# Nanobody changes against a putative XRE family transcriptional regulator

The target was a putative bacterial transcriptional regulator of the XRE family.

Target sequence: MMAYANKAFDAFTVKLGRKIQELREAKGYSQEKLAYLSDLDRVSIGYIEQGRRSPKLSTLFVLAKQLDVSVADFFTGL

Starting nanobody, numbered sequentially: EVQLVESGGGVVQPGGSLRLSCVASRISISDNYMAWYRQTPGNQRDWLATIMDDGTKNYADSVKGRFTVSRDNAKNTVYLQMNSLRPEDTALYYCRDLLHDYWGQGTLVTVSS

Computed backbone of the complex, before any changes:
Amino acid sequence: MMAYANKAFDAFTVKLGRKIQELREAKGYSQEKLAYLSDLDRVSIGYIEQGRRSPKLSTLFVLAKQLDVSVADFFTGL
Amino acid sequence: EVQLVESGGGVVQPGGSLRLSCVASRISISDNYMAWYRQTPGNQRDWLATIMDDGTKNYADSVKGRFTVSRDNAKNTVYLQMNSLRPEDTALYYCRDLLHDYWGQGTLVTVSS
């Protein structure tokens, strides 16, 4: 049985955003602080964490650097 | 297989204290971000505290000053010391390896008079 791609993608994006949020909180950063460190606006961080925007791979690389994790760490458990 | 086993939950009066333990197997807690969460029925799990691989500790505002996360690397065990407990702290408490997304089964804490 094939999963419906839109439903699967939406669920994946929500989980990814939640993982980014959890890692940011673990570092003690606000959304504003992470946005500043990553040269992104805070609204973008909020949308990404809510799963309302899927981040580009380049965005994930910047976030991983600022959160002191690997890009792979964003996807563990997804 | 990786296992996280929480213990130390129980029934305690308001103002009381409990210390939760999380024993890990098949992973090294000192190489990971270890975190505590709690969950009430019908709600998502709420983050409480993290102890990072370098020993840095971070807390949610709701528990800052009352809860302390710590670890004993020799016993591969993470602790949550909970002081000044309130009825709203009643929940199922979970240990998590945040980087690899492993969860324990939870230990129940009930705060009631």
């Amino acid at each position: 049985m094939m999963a419906y791609a839109n439903k699967a993608f939406d669920a994946f994006t929500v989980k990814l955003g939640r993982k980014i949020q959890e890692l940011r909180e673990a570092k003690g950063y606000s959304q504003e602080k992470l946005a500043y460190l990553s040269d992104l606006d805070r609204v973008s961080i909020g949308y990404i964490e809510q799963g309302r925007r899927s981040p580009k791979l380049s965005t994930l690389f910047v976030l991983a650097k600022q959160l002191d994790v690997s890009v792979a760490d964003f996807f563990t458990g997804l | 297989e990786v296992q996280l086993v929480e213990s130390g939950g129980g029934v305690v009066q308001p103002g009381g204290s409990l210390r939760l333990s999380c024993v890990a197997s098949r992973i090294s807690i000192s190489d990971n971000y270890m975190a505590w969460y709690r969950q009430t029925p019908g709600n998502q799990r709420d983050w409480l505290a993290t102890i990072m691989d370098d020993g840095t500790k971070n807390y949610a505002d709701s528990v800052k000053g009352r809860f302390t996360v710590s670890r004993d690397n020799a016993k591969n065990t993470v602790y949550l010391q909970m002081n000044s407990l309130r009825p709203e702290d009643t929940a199922l408490y979970y240990c998590r390896d945040l980087l690899h997304d492993y969860w324990g089964q939870g230990t129940l804490v009930t705060v009631s008079s």

All structures and binding outcomes here were predicted by computer rather than measured.

## Round 1: asparagine 32 to serine, aspartate 53 to lysine

With Ser32 in CDR1 and Lys53 in CDR2, predicted binding was much stronger, and this variant became the current lead. Neither original residue had a steady target contact, nor did Ser32, but Lys53 formed a salt bridge with the target's Asp73. The pose shifted, bringing the binder's Tyr33 against Asp73 too, while its Met52 left the target's Lys27. The new charge pair was a plausible cause, though neither change was tested alone.

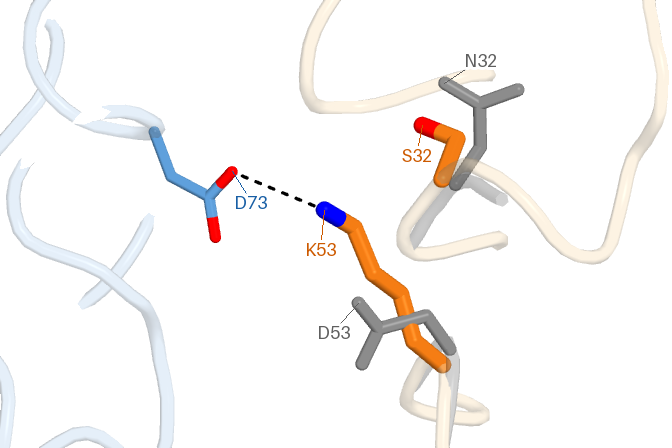
Aspartate 53 to lysine and asparagine 32 to serine near target Asp73, with the old binder laid onto the new pose (old side chains gray, new orange, target blue). In every panel, a dashed line is a polar contact in that particular model; only those that persist from model to model count as bonds in the text.

## Round 2: asparagine 58 to leucine, arginine 96 to leucine

Leucines at CDR2 position 58 and CDR3 position 96 came out far behind in the prediction. In the current lead, Asn58 rested against the target's Lys27, and Arg96 formed a salt bridge with its Glu22. The variant could not be placed reliably on the target. Leucine cannot pair with a carboxylate, which may have mattered, but either change could have contributed.

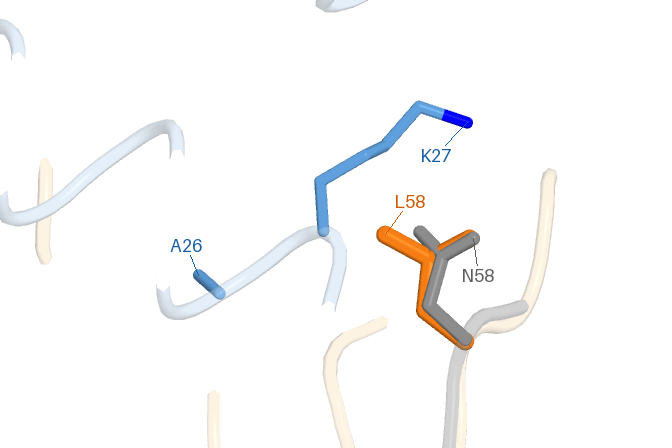
Asparagine 58 to leucine near target Ala26 and Lys27, overlaid on the earlier pose.

## Round 3: leucine 98 to serine, leucine 99 to valine

Replacing both CDR3 leucines made predicted binding much weaker. Leu98 had lain against the target's Ala26, whereas Ser98 made a backbone hydrogen bond to its Lys19. Val99 kept Leu99's contacts with target Lys19 and Asp73 and added Val69. The pose moved, and the binder's Tyr33 lost its hold on Val69 and Asp73. Shorter side chains may have filled the interface less well.

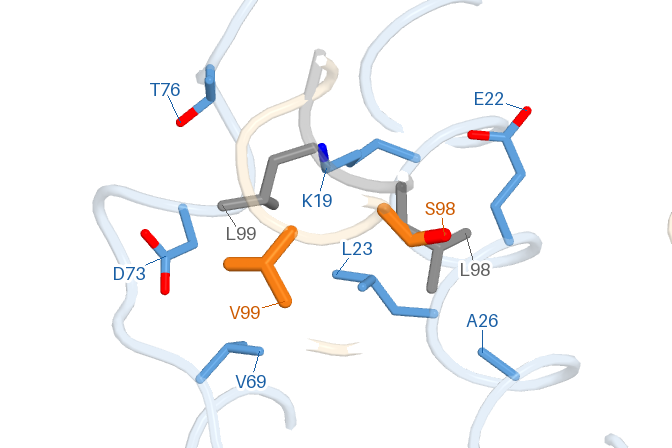
Leucine 98 to serine and leucine 99 to valine, with target Lys19, Glu22, Leu23, Ala26, Val69, Asp73 and Thr76.

## Round 4: arginine 96 to threonine, leucine 99 to glycine

Thr96 and Gly99 together left the design far behind the current lead in the prediction. No dependable pose emerged. The changes removed the charge that had paired with the target's Glu22 and the side chain that had leaned on its Asp73, and their effects could not be separated.

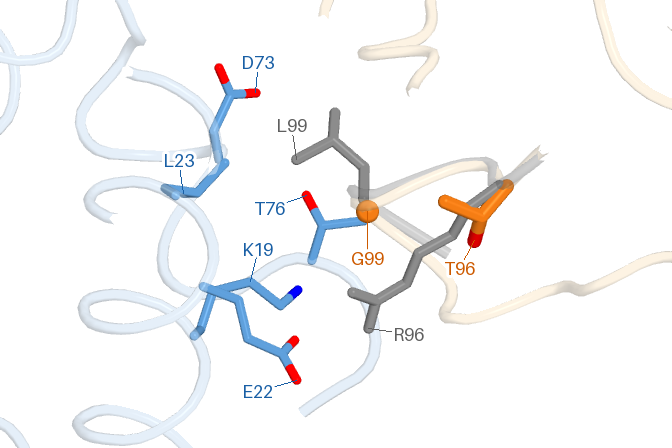
Arginine 96 to threonine and leucine 99 to glycine on the earlier pose, with target Lys19, Glu22, Leu23, Asp73 and Thr76.

## Round 5: tyrosine 33 to valine

Predicted binding was much stronger with valine at CDR1 position 33, making this the current lead. Tyr33 had touched the target's Leu23, Val69 and Asp73 and hydrogen-bonded to Asp73, while Val33 only grazed Val69. Elsewhere, the binder's Met52 regained target Lys27, Leu98 moved from Ala26 to Glu22, and Leu99 reached Leu23. Despite its contacts, the bulky ring may have kept neighboring residues from settling onto the target.

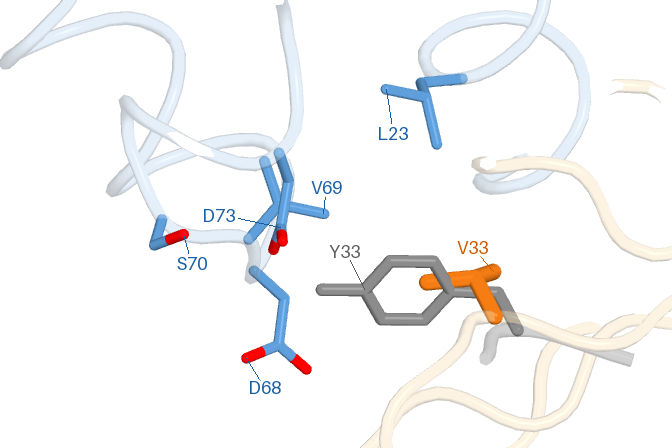
Tyrosine 33 to valine, with target Leu23, Asp68, Val69, Ser70 and Asp73.

## Round 6: leucine 98 to isoleucine

Isoleucine at CDR3 position 98 came out about level in the prediction and was not kept. It sat against the target's Leu23 instead of Glu22, and the binder's Val33 also met Leu23. Either hydrophobic isomer seemed to suit this stretch of helix.

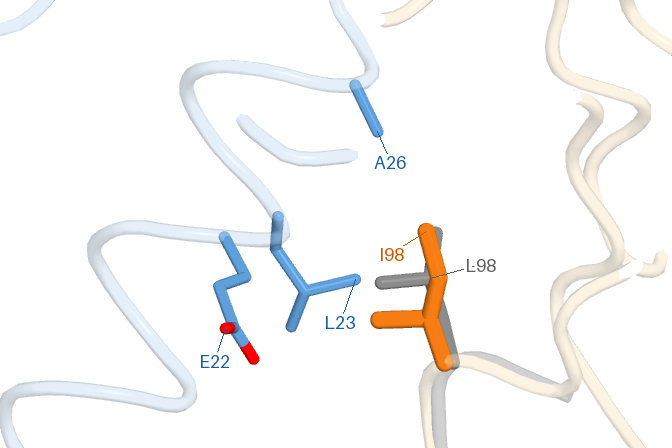
Leucine 98 to isoleucine beside target Glu22, Leu23 and Ala26.

## Round 7: aspartate 54 to glutamate, leucine 99 to phenylalanine

Glu54 in CDR2 combined with Phe99 in CDR3 gave much weaker predicted binding. Like the aspartate, Glu54 held a negative charge close to the target's Asp68. Phe99 retained contacts with target Lys19, Asp73 and Thr76 but traded Leu23 for Val69, and the binder's Leu98 lost Glu22. The ring may have fitted poorly, though the longer acid could also have contributed.

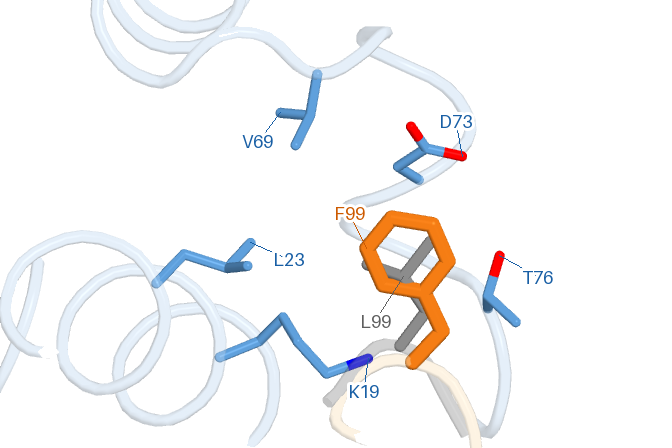
Leucine 99 to phenylalanine among target Lys19, Leu23, Val69, Asp73 and Thr76.

## Round 8: leucine 99 to asparagine

Asn99 alone fell far behind in the prediction. Leu99 had nestled among the target's Leu23, Asp73 and Thr76, with its backbone hydrogen-bonded to Lys19; the variant's placement was uncertain. Asparagine is similar in size but polar, suggesting that this site needed a hydrophobic side chain. The earlier variants hinted that leucine's shape mattered too.

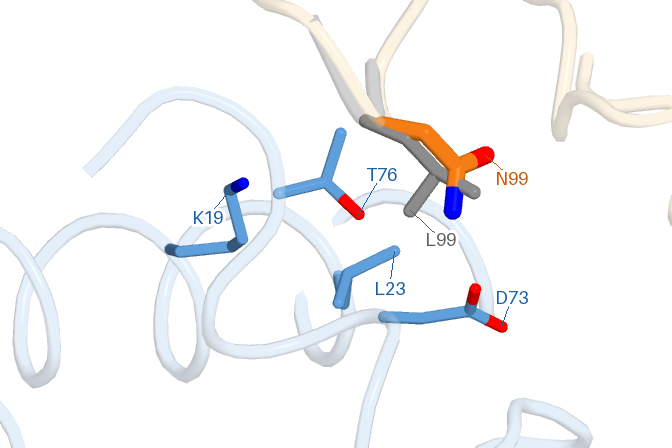
Leucine 99 to asparagine on the earlier pose, with target Lys19, Leu23, Asp73 and Thr76.

## Round 9: aspartate 101 to glycine

Predicted binding was essentially unchanged with glycine at CDR3 position 101, so the current lead stayed. Asp101 had been near the target's like-charged Glu22, and Gly101 made no lasting contact. Any repulsion there apparently cost little.

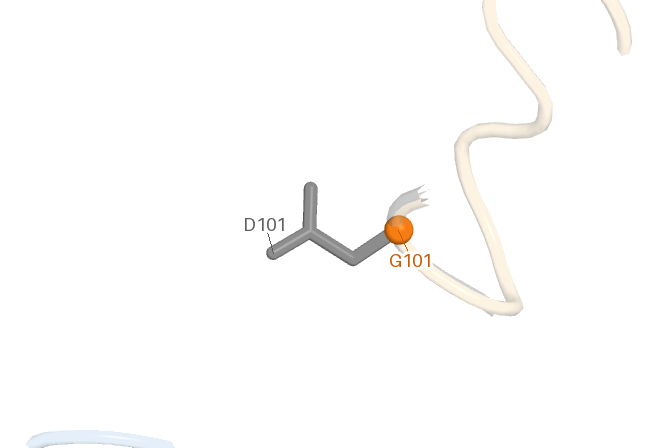
Aspartate 101 to glycine, with no target residue near enough to draw.

## Round 10: asparagine 58 to threonine

Threonine at CDR2 position 58 weakened predicted binding. It preserved the contact with the target's Lys27 and added a hydrogen bond to the Ala26 backbone, while the binder's Leu99 lost target Thr76. The extra bond brought no net benefit, and the contacts did not clearly explain why.

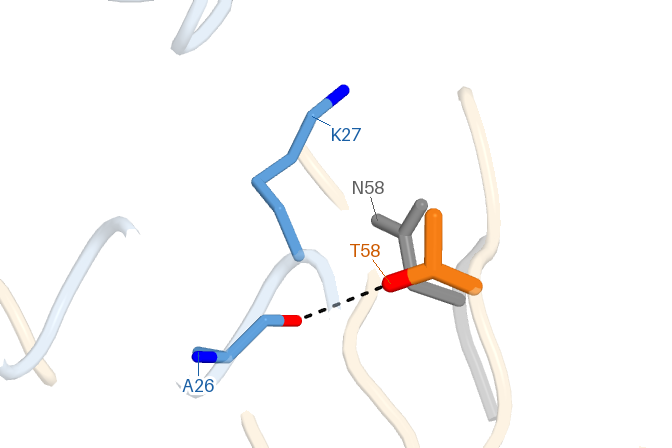
Asparagine 58 to threonine beside target Ala26 and Lys27.

## Round 11: aspartate 54 to serine

Ser54 came out ahead in the prediction, and this design became the current lead. Asp54 had placed a negative charge beside Asp68 in a target loop, whereas serine hydrogen-bonded to that residue. The gain probably came from replacing repulsion with a small, neutral hydrogen-bond donor.

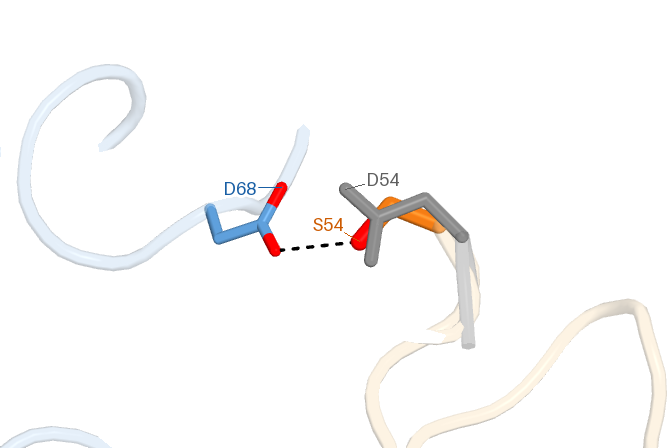
Aspartate 54 to serine beside target Asp68.

## Round 12: isoleucine 29 to valine

Valine at CDR1 position 29 made no real difference to predicted binding and was not retained. Neither side chain touched the target consistently, so removing a methyl group presumably left the interface undisturbed.

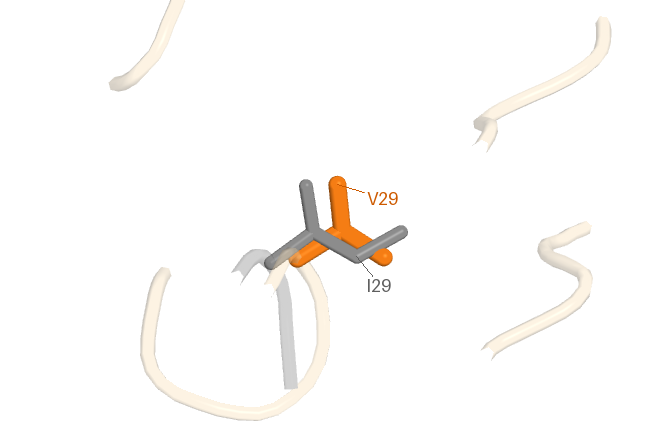
Isoleucine 29 to valine, with no target residue close enough to show.

## Round 13: histidine 100 to phenylalanine

Phe100 in CDR3 came out roughly even with the current lead in the prediction and was set aside. Both rings rested on the target's Thr76, suggesting that histidine's polar nitrogens were not needed.

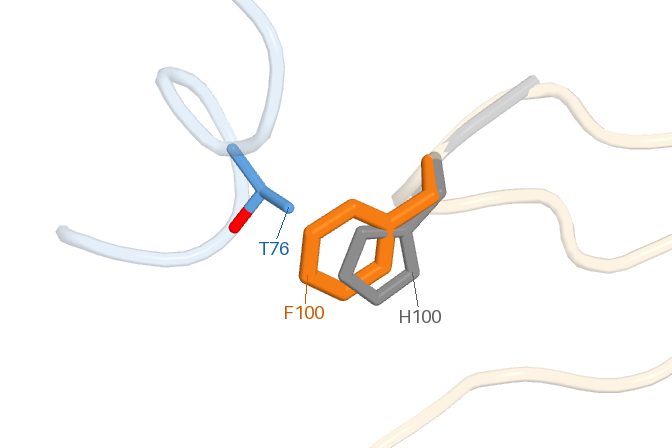
Histidine 100 to phenylalanine beside target Thr76.

## Round 14: serine 54 to tyrosine

With tyrosine at position 54, predicted binding was weaker. Serine's hydrogen bond to the target's Asp68 gave way to a glancing contact. Tyrosine also carries a hydroxyl, but its long, rigid side chain probably held that group in the wrong place.

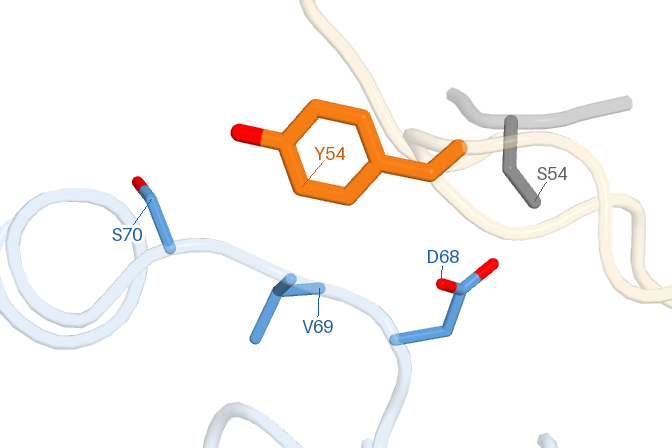
Serine 54 to tyrosine near target Asp68, Val69 and Ser70.

## Round 15: histidine 100 to glycine

Glycine at position 100 left predicted binding about the same, and the current lead stayed. Contact with the target's Thr76 nearly vanished, while the binder's Leu98 gained target Leu23. The ring's contact appeared dispensable or easily compensated.

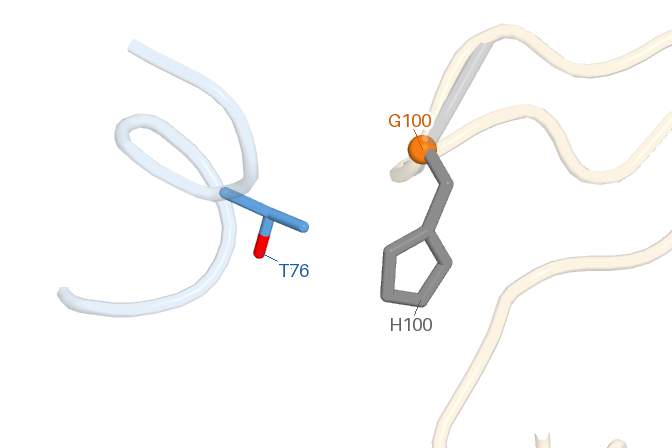
Histidine 100 to glycine near target Thr76.

## Round 16: lysine 53 to arginine, histidine 100 to arginine

Arginines at positions 53 and 100 came out about level in the prediction and were not adopted. Arg53 maintained the salt bridge with the target's Asp73. Arg100 only brushed target Thr76, and the binder's Leu98 again reached Leu23. Either positive residue seemed adequate at position 53.

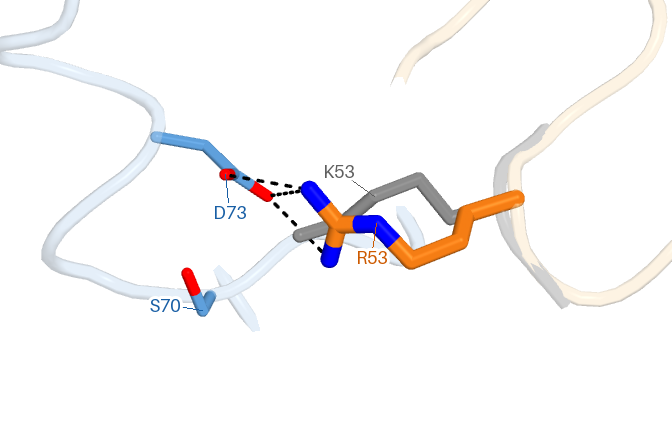
Lysine 53 to arginine near target Ser70 and Asp73.

## Round 17: valine 33 to asparagine, arginine 96 to lysine

Predicted binding was much weaker with Asn33 and Lys96. In the current lead, Val33 sat against the target's Leu23, whereas Asn33 only skimmed Leu23 and Val69. Lys96 kept the salt bridge with target Glu22. The binder's Leu98 gained target Ala26, and Leu99 lost Thr76. A polar amide beside hydrophobic residues was a plausible cost, but lysine's different geometry could also have mattered.

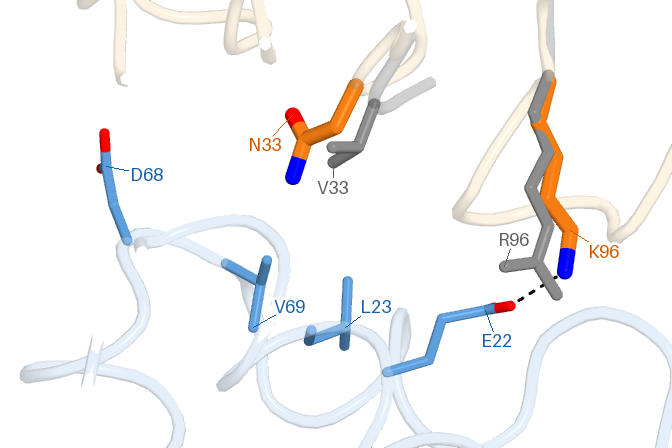
Valine 33 to asparagine and arginine 96 to lysine, with target Glu22, Leu23, Asp68 and Val69.

## The final design

The best design came from round 11 and carried Ser32, Val33, Lys53 and Ser54. Its modelled interface was confident, and its predicted binding was much stronger than the starting nanobody's.

Final sequence: EVQLVESGGGVVQPGGSLRLSCVASRISISDSVMAWYRQTPGNQRDWLATIMKSGTKNYADSVKGRFTVSRDNAKNTVYLQMNSLRPEDTALYYCRDLLHDYWGQGTLVTVSS

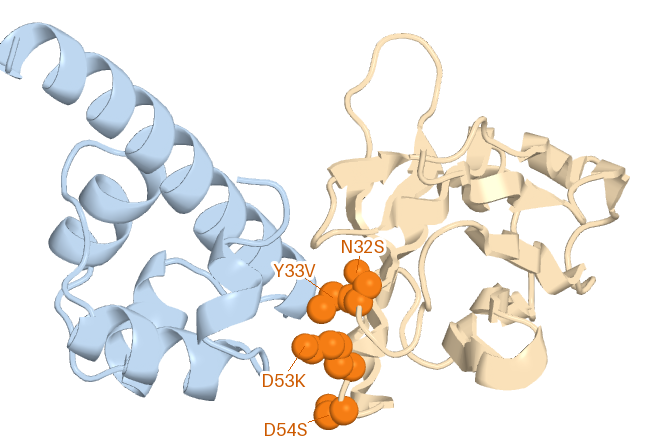
The final complex, with the target pale blue, the binder pale orange and side chains differing from the start as orange spheres.

## What this target wants from a binder

The predictions favored hydrophobic side chains of moderate size around the target's Leu23: valine at binder position 33 and leucine at 99, with leucine or isoleucine alongside at 98. Leu99 also anchored its backbone to target Lys19, and every variant replacing it fell far behind, although only asparagine was tested alone.

They also favored partners for the target's acidic residues: lysine or arginine at binder position 53 for Asp73, arginine at 96 for Glu22, and a small hydrogen-bond donor at 54 for Asp68, which the binder's Thr56 also bonded. Arg96 was only ever replaced alongside another change, so its importance was less certain. The binder's Trp47, Thr50, Met52 and Asn58 covered target Ala26 through Gly28, with asparagine preferred over threonine at 58.

The predictions argued against tyrosine at binder position 33, an acid or a bulky ring at 54, and a polar side chain at 99. The changes tried at 29, 100 and 101 mattered little.